# Side-chain changes in a minibinder against ribosomal protein S17

The target was 30S ribosomal protein S17 from a Thermoproteota archaeon, in this form: MSSAERPKYEVKVIRLERAVRTRKEVKEKVKEMLGSSVVRKFSKDAVDCPVLGKRVSFVECYVCPNFIRRFKGVVHCRGEPISSSEE

The starting binder had 91 residues: GGGESENSPLFKRVKARILKLVEKAEKEGMTFFVRYRLIMKIVDVLPNHPHMADKMLEVLYEHPYLDEVIVEAARNMLKKAVAAMKAAASQ

A model of the two together, with the target as the first chain:
Amino acid sequence: MSSAERPKYEVKVIRLERAVRTRKEVKEKVKEMLGSSVVRKFSKDAVDCPVLGKRVSFVECYVCPNFIRRFKGVVHCRGEPISSSEE
Amino acid sequence: GGGESENSPLFKRVKARILKLVEKAEKEGMTFFVRYRLIMKIVDVLPNHPHMADKMLEVLYEHPYLDEVIVEAARNMLKKAVAAMKAAASQ
Repeated sequence: MSSAERPKYEVKVIRLERAVRTRKEVKEKVKEMLGSSVVRKFSKDAVDCPVLGKRVSFVECYVCPNFIRRFKGVVHCRGEPISSSEE
Repeated sequence: GGGESENSPLFKRVKARILKLVEKAEKEGMTFFVRYRLIMKIVDVLPNHPHMADKMLEVLYEHPYLDEVIVEAARNMLKKAVAAMKAAASQ
């Protein structure tokens, strides 16, 4: 593997004491496609999203078009602009 | 084990096939849908080699392009696939 996608941002995952709010449609999508155990395992993780300028749940970050990978507690993020109606 | 050895020609061949799928997904762009499709392809390959599945997922867990979310999801989907095959066989 001579080239890997390079992130614009490397964002540390923050583990919280309580589950972070995730929009219902996002949570159900991840449950349906990847399973409820994946949602539960990562439900207390958050990232300070540099693109949105606010803290978001890791589960929401995981479905974002900018998400590349989570490696050793760090999210690699493309950092492209995001609109509220992004598909 | 024998057929599960990392040095066996079969294990190396299956690993290379999976890593090629990973490389193709990386070139396409690792969006949520592309990652989901990659997970499905990995799960499709591994039931053909059930005795190496656990070891293969362990090796893939350490790969930088396959984070723990992808491996965890693949493990869960593989468990469901195996359970479905056992249920069908018991009819």

The site combined a hydrophobic helical surface (target M33, L34, F42, F58, Y62 and V63) with a strand carrying target R69, R70 and F71. Binder helices 2 and 4 covered the hydrophobic surface, while the end of helix 3 and the following loop met the strand. All structures and binding effects were computed, and none was tested experimentally.

## 1. E23->D

Binder E23, in helix 1, had no stable contact with the target. With E23->D in place, the binder was predicted to match the parent sequence, which was retained. The aspartate only grazed target S2, so side-chain length probably mattered little here.

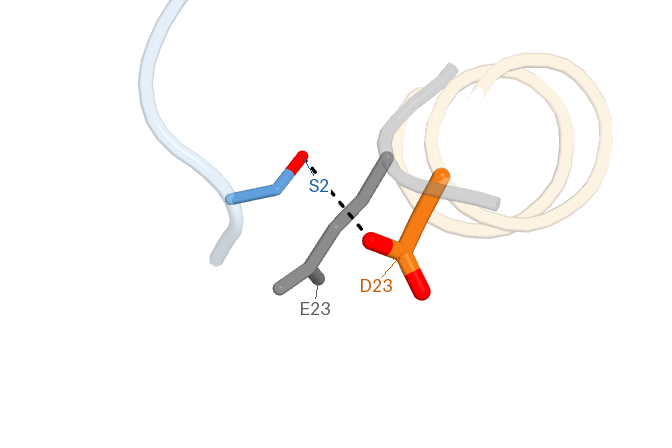
E23->D beside target S2, with the old side chain gray, the new one orange and the target blue. Throughout, dashed lines are the polar contacts of just the one model drawn; the text follows the consensus of the predictions, so the two can differ.

## 2. G29->S + E72->D

Binder G29, in a loop, brushed target R78, while E72 in helix 4 lay against target K41 and formed a salt bridge with it. The modeled variant engaged the target about as well as the parent sequence and was not kept. Serine still brushed the arginine, and the shorter acid preserved the salt bridge, which apparently sufficed.

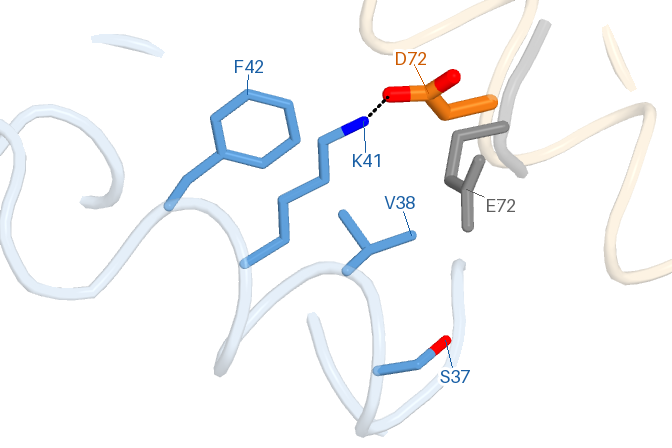
E72->D with target S37, V38, K41 and F42.

## 3. E68->Q

Binder E68, in helix 4, rested on target F42 and paired with target R70. Predicted binding after E68->Q remained comparable, and the parent sequence stayed. Glutamine kept the packing without the salt bridge; a new hydrogen bond from binder E72 to target S37 may have compensated.

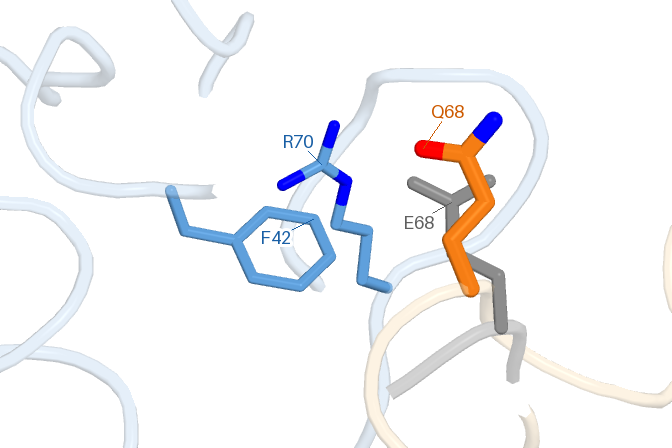
E68->Q with target F42 and R70.

## 4. Y65->G

Binder Y65, in the loop after helix 3, packed against target A4 and R69 and hydrogen-bonded to that alanine's backbone. With Y65->G in place, the binder was predicted to outbind the parent sequence, and the mutation was carried forward. Glycine made no lasting contact, but binder D67 now lay against target R69. A smaller, more flexible residue may have let the loop settle against the strand.

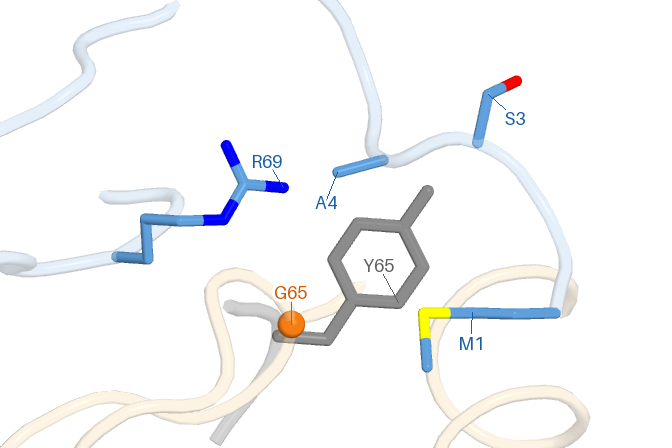
Y65->G with target M1, S3, A4 and R69.

## 5. R35->L

Binder R35, in helix 2, lay against target Y62 and F67, hydrogen-bonding to both backbones and to the tyrosine side chain. With R35->L, predicted engagement was far worse than for the parent sequence, so arginine stayed. The variant could not be placed reliably. A leucine side chain cannot donate hydrogen bonds, which likely cost the binder an anchor.

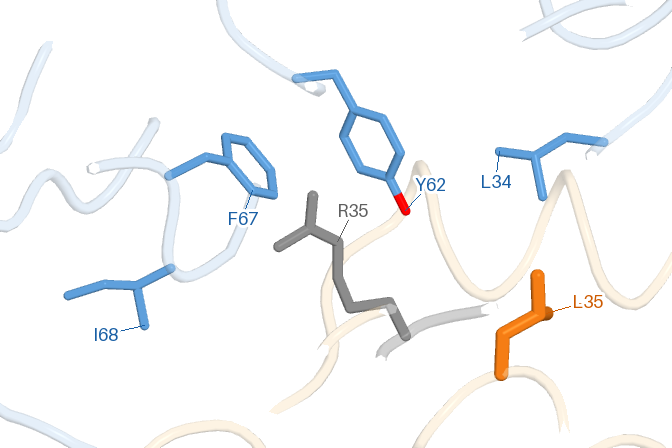
R35->L laid onto the parent's pose, with target L34, Y62, F67 and I68.

## 6. E62->K

Binder E62, in helix 3, formed a salt bridge with target K72. Computed binding after E62->K remained comparable, and glutamate was retained. Lysine lost the bridge and merely skimmed target F71, suggesting that the ion pair contributed little in this parent.

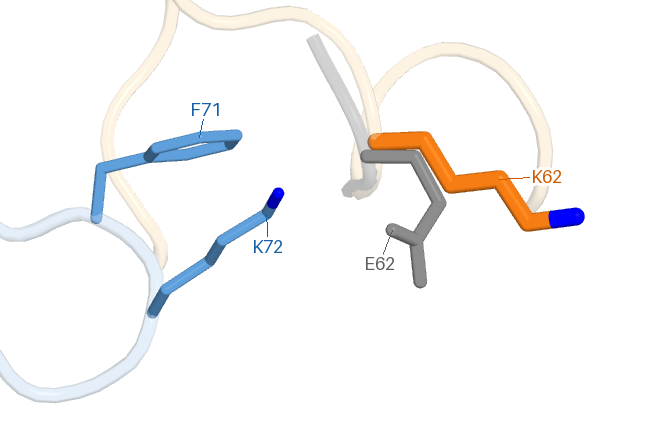
E62->K with target F71 and K72.

## 7. F32->A + L66->K

Binder F32, in helix 2, nestled among target K29, V30, M33, L34, Y62 and V63; loop residue L66 grazed target R70 and F71. The double mutant was predicted to fall far short of the parent sequence and was discarded.

Alanine lost the packing, and lysine touched the strand only lightly. Binder R35, E62 and P64 also lost polar contacts with target Y62, K72 and R69, respectively. Removing the ring from the hydrophobic patch was the likelier cause, though neither mutation was tried alone.

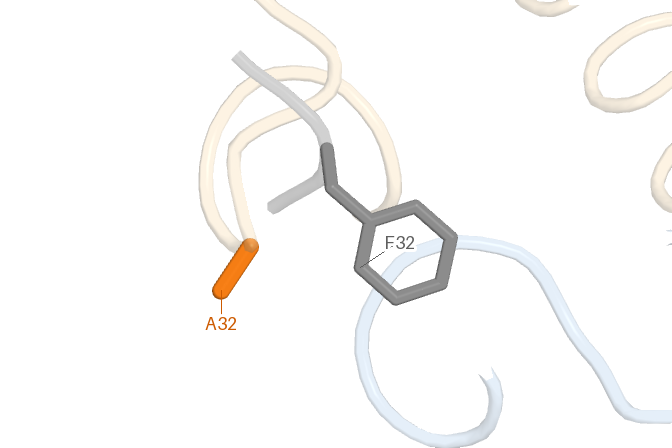
F32->A, with the parent binder laid onto the variant's pose.

## 8. R35->Y + Y36->F

Binder R35 hydrogen-bonded to target Y62 and F67, and its neighbor Y36 rested on target M33. The modeled variant engaged the target worse than the parent sequence and was dropped. The new tyrosine found no stable partner, and the phenylalanine scarcely reached the methionine. Packing elsewhere was both gained and lost. As with R35->L, losing arginine's hydrogen bonds was a plausible cause, but Y36->F may have contributed.

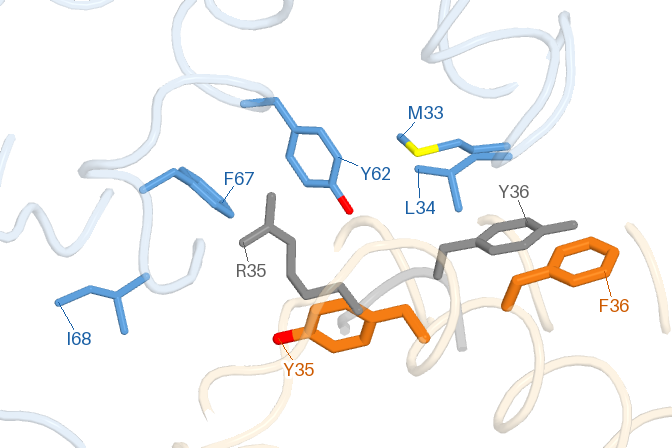
R35->Y + Y36->F with target M33, L34, Y62, F67 and I68.

## 9. Y61->F

Binder Y61, in helix 3, made only glancing contact with target F71. Predicted binding after Y61->F remained comparable, so tyrosine stayed. Phenylalanine made the same light contact, although binder F33 came off target M33. The hydroxyl seemed dispensable in this pose.

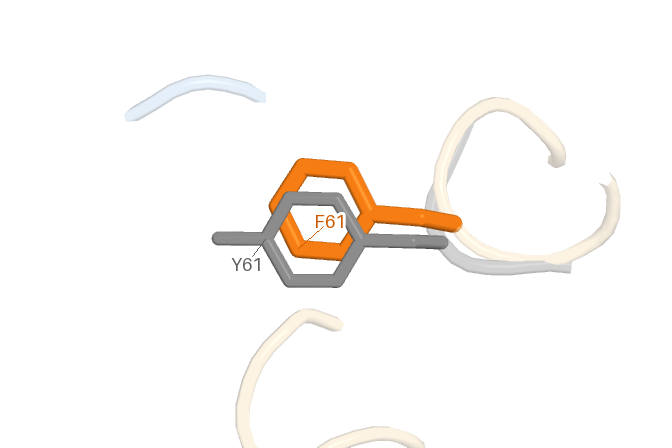
Y61->F on the binder.

## 10. E68->M

In the current parent, binder E68 held target R70 through packing, a salt bridge and a backbone hydrogen bond, and also bonded to the backbone of target K72 and G73. With E68->M, the binder was expected to match the parent sequence, which was kept. Methionine lay against target F42 and R70, perhaps trading polar contacts for nonpolar ones of similar worth.

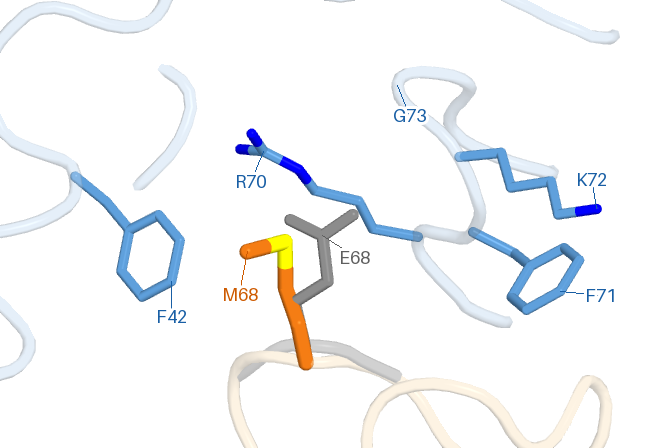
E68->M with target F42, R70, F71, K72 and G73.

## 11. I39->T + H63->D

Binder I39, in helix 2, grazed target L34, and H63, in helix 3, grazed target F71. With both mutations in place, predicted engagement was far better, and this variant became the parent sequence.

Neither new residue contacted the target consistently. Instead, binder Y61 packed against target F71 and hydrogen-bonded to the backbone of target K72. Binder G65 took over the backbone bond to target R69 from binder P64, which also left target F71. The gain seemed to come indirectly, from a new fit along the strand, and could not be assigned to either mutation.

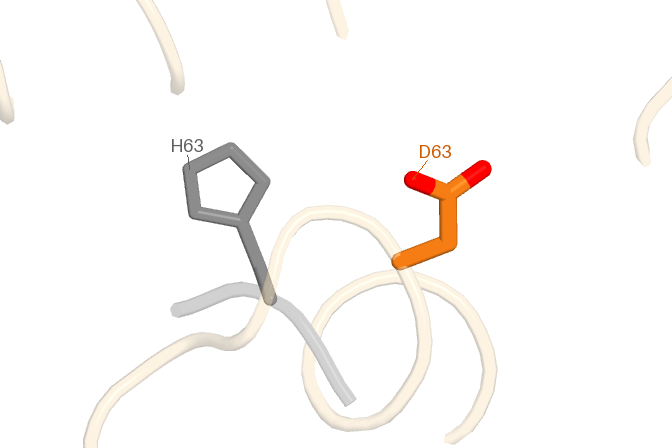
H63->D, with the parent binder laid onto the variant's pose.

## 12. F33->E + E62->D

Binder F33, in helix 2, rested on target M33, while E62 paired with target K72. Modeled binding after these mutations deteriorated, and neither was kept. Both interactions disappeared, along with the contacts binder Y61 and G65 had just gained, although binder E26 formed a salt bridge with target R69. A charge beside methionine, an acid too short for the lysine, or both could have been responsible.

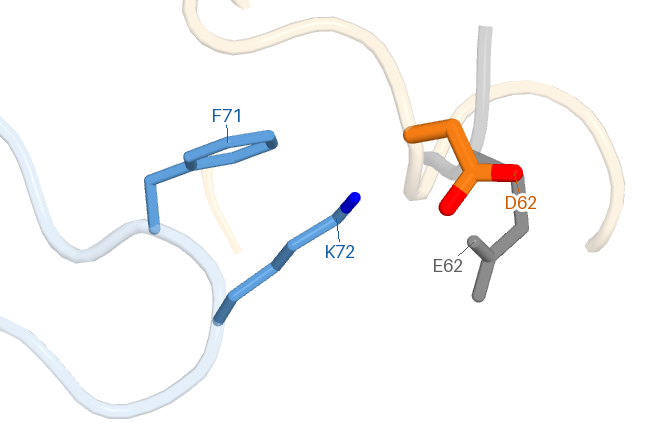
E62->D with target F71 and K72.

## 13. D67->R

Binder D67, in the loop, lay against target R69 and hydrogen-bonded to the backbone of target R70. With D67->R, the binder was predicted to underperform the parent sequence by a wide margin and was rejected. No dependable pose emerged. Arginine cannot replace aspartate as a hydrogen-bond acceptor, and the basic strand probably repelled it.

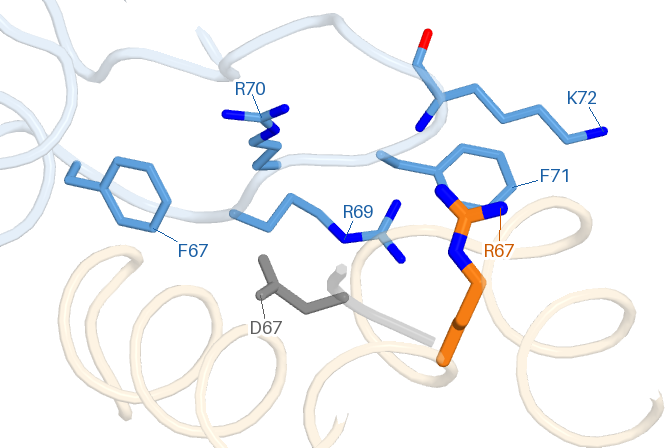
D67->R laid onto the parent's pose, with target F67, R69, R70, F71 and K72.

## 14. A73->G

Binder A73, in helix 4, packed against target L34. With A73->G, the target was engaged far worse in the model, so alanine stayed. Glycine only brushed target V38. Binder Y61 and G65 lost their contacts, while binder E26 and P64 met target R69 and F71, respectively. The methyl group likely filled a small space and steadied the helix.

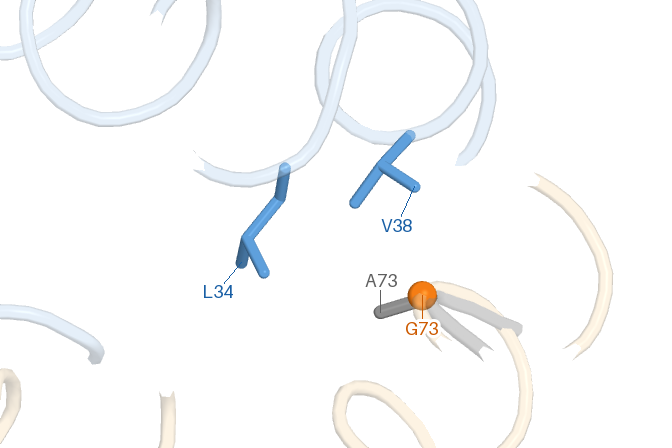
A73->G with target L34 and V38.

## 15. Y61->R

Binder Y61 now lay against target F71 and K72 and bonded to the latter's backbone. Predicted binding after Y61->R deteriorated, and the variant was set aside. Arginine hardly reached target F71, which binder P64 contacted instead, and binder G65 lost its backbone bond. A flexible cation probably suited this basic edge less well than a ring.

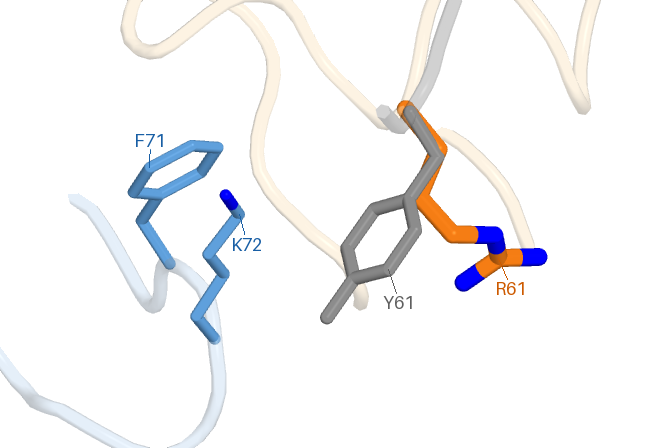
Y61->R with target F71 and K72.

## 16. E62->N

Binder E62 still formed its salt bridge with target K72. With E62->N, the binder was predicted to fall far below the parent sequence and was dropped. Asparagine only skimmed target F71 and K72, and contacts shifted from binder Y61 and G65 back to P64. Since lysine had been tolerated earlier, the bridge may have mattered only in the arrangement that followed I39->T + H63->D.

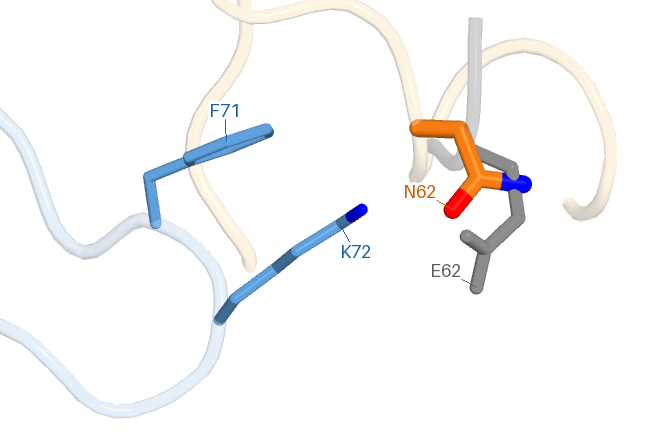
E62->N with target F71 and K72.

## 17. G65->N

Binder G65 hydrogen-bonded through its backbone to target R69. With G65->N, computed engagement was worse than for the parent sequence, and glycine stayed. Asparagine brushed target S3, A4 and R69, while binder Y61 lost its hold. Together with Y65->G, this suggested that the loop fitted best without a side chain here.

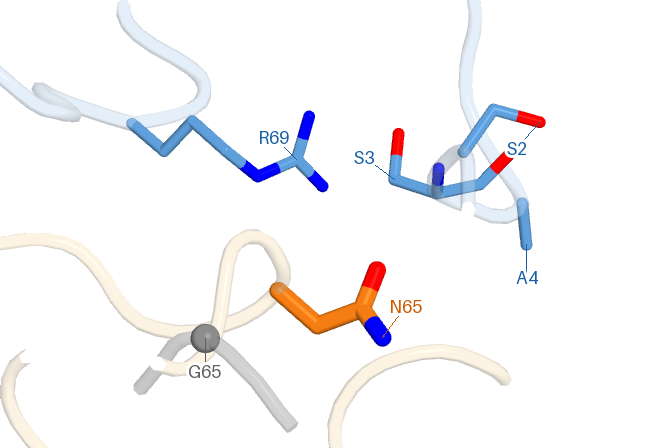
G65->N with target S2, S3, A4 and R69, the parent binder laid onto the variant's pose.

## 18. P64->Y

Binder P64, at the end of helix 3, had no persistent target contact in this parent. Predicted binding after P64->Y improved, and the mutation was carried forward. Tyrosine only grazed target M1 and R69, while the backbone of binder G29 gained a hydrogen bond to target R78. These small changes did not clearly explain the gain.

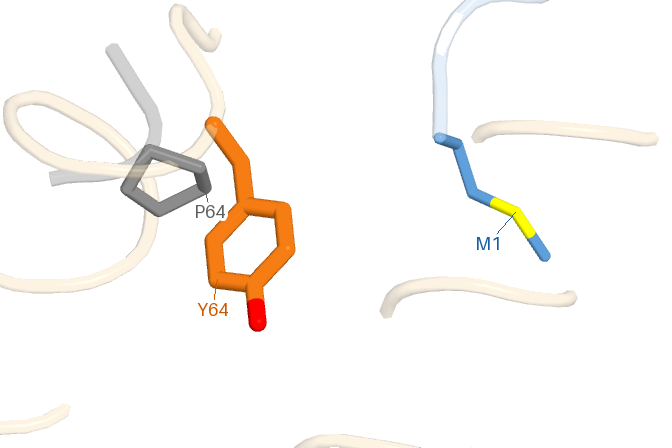
P64->Y with target M1.

## 19. Y61->I + E68->N

Binder Y61 contacted target F71 and the K72 backbone, while binder E68 held target R70 through both backbone and side chain. The double mutant was predicted to underperform the parent sequence severely and was not kept.

Isoleucine scarcely touched target F71, and asparagine packed against target F42 instead of R70. Binder E26, G29 and E62 lost polar contacts, although binder F32 and E72 gained contacts on the target helices. Earlier tolerance at position 68 pointed toward the lost ring as the cause, but those variants had different parents.

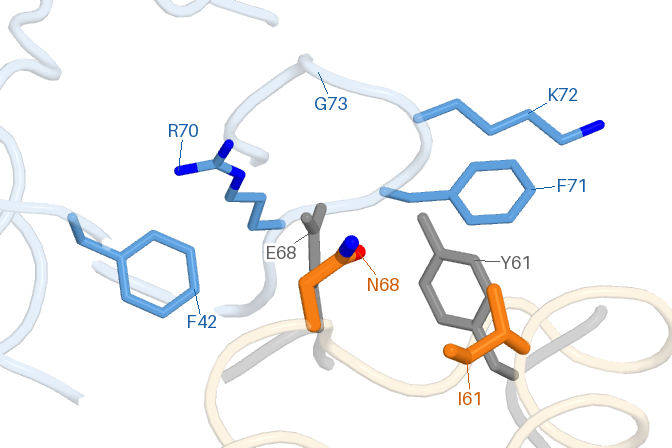
Y61->I + E68->N with target F42, R70, F71, K72 and G73.

## The final design and what the target wants

The best design was variant 18, which carried I39->T + H63->D + P64->Y + Y65->G. Its interface was modeled with confidence, and it was predicted to bind far better than the start.

Its sequence was: GGGESENSPLFKRVKARILKLVEKAEKEGMTFFVRYRLTMKIVDVLPNHPHMADKMLEVLYEDYGLDEVIVEAARNMLKKAVAAMKAAASQ

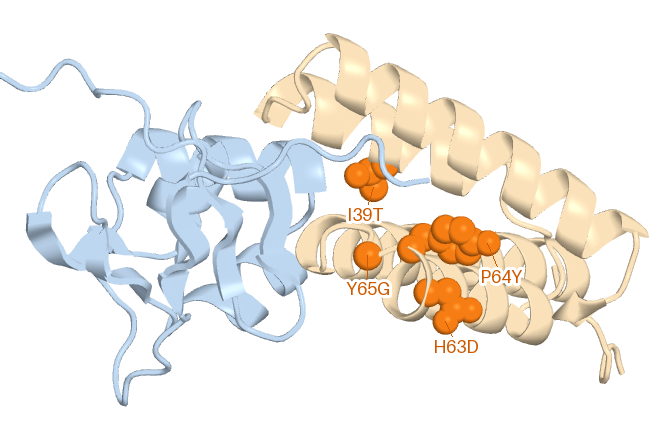
The final complex, with the target pale blue, the binder pale orange and the side chains that differ from the start as orange spheres.

Against the target's hydrophobic surface, the predictions favored arginine at binder position 35, where it reached the backbone of target Y62 and F67, and alanine at 73 against target L34. An aromatic ring at 32 also seemed important, on the evidence of a double mutant. Binder F33, Y36, V69 and M77 completed the packing but were never varied individually.

Along the basic strand and adjoining loop, the predictions favored a binder with aspartate at 67, glycine at 65 and, in the final arrangement, tyrosine at 61 and glutamate at 62. Binder T39 and D63, as a pair, and Y64 were preferred despite little direct contact. Earlier parents tolerated glutamine or methionine at 68 and a shorter acid at 72.

The models argued against positive charge at binder positions 61 and 67, bulk at 65, glycine at 73, and leucine or tyrosine at 35. They also showed why tolerance should be rechecked when the fit changes: the salt bridge from binder E62 looked expendable in one parent and important in the next.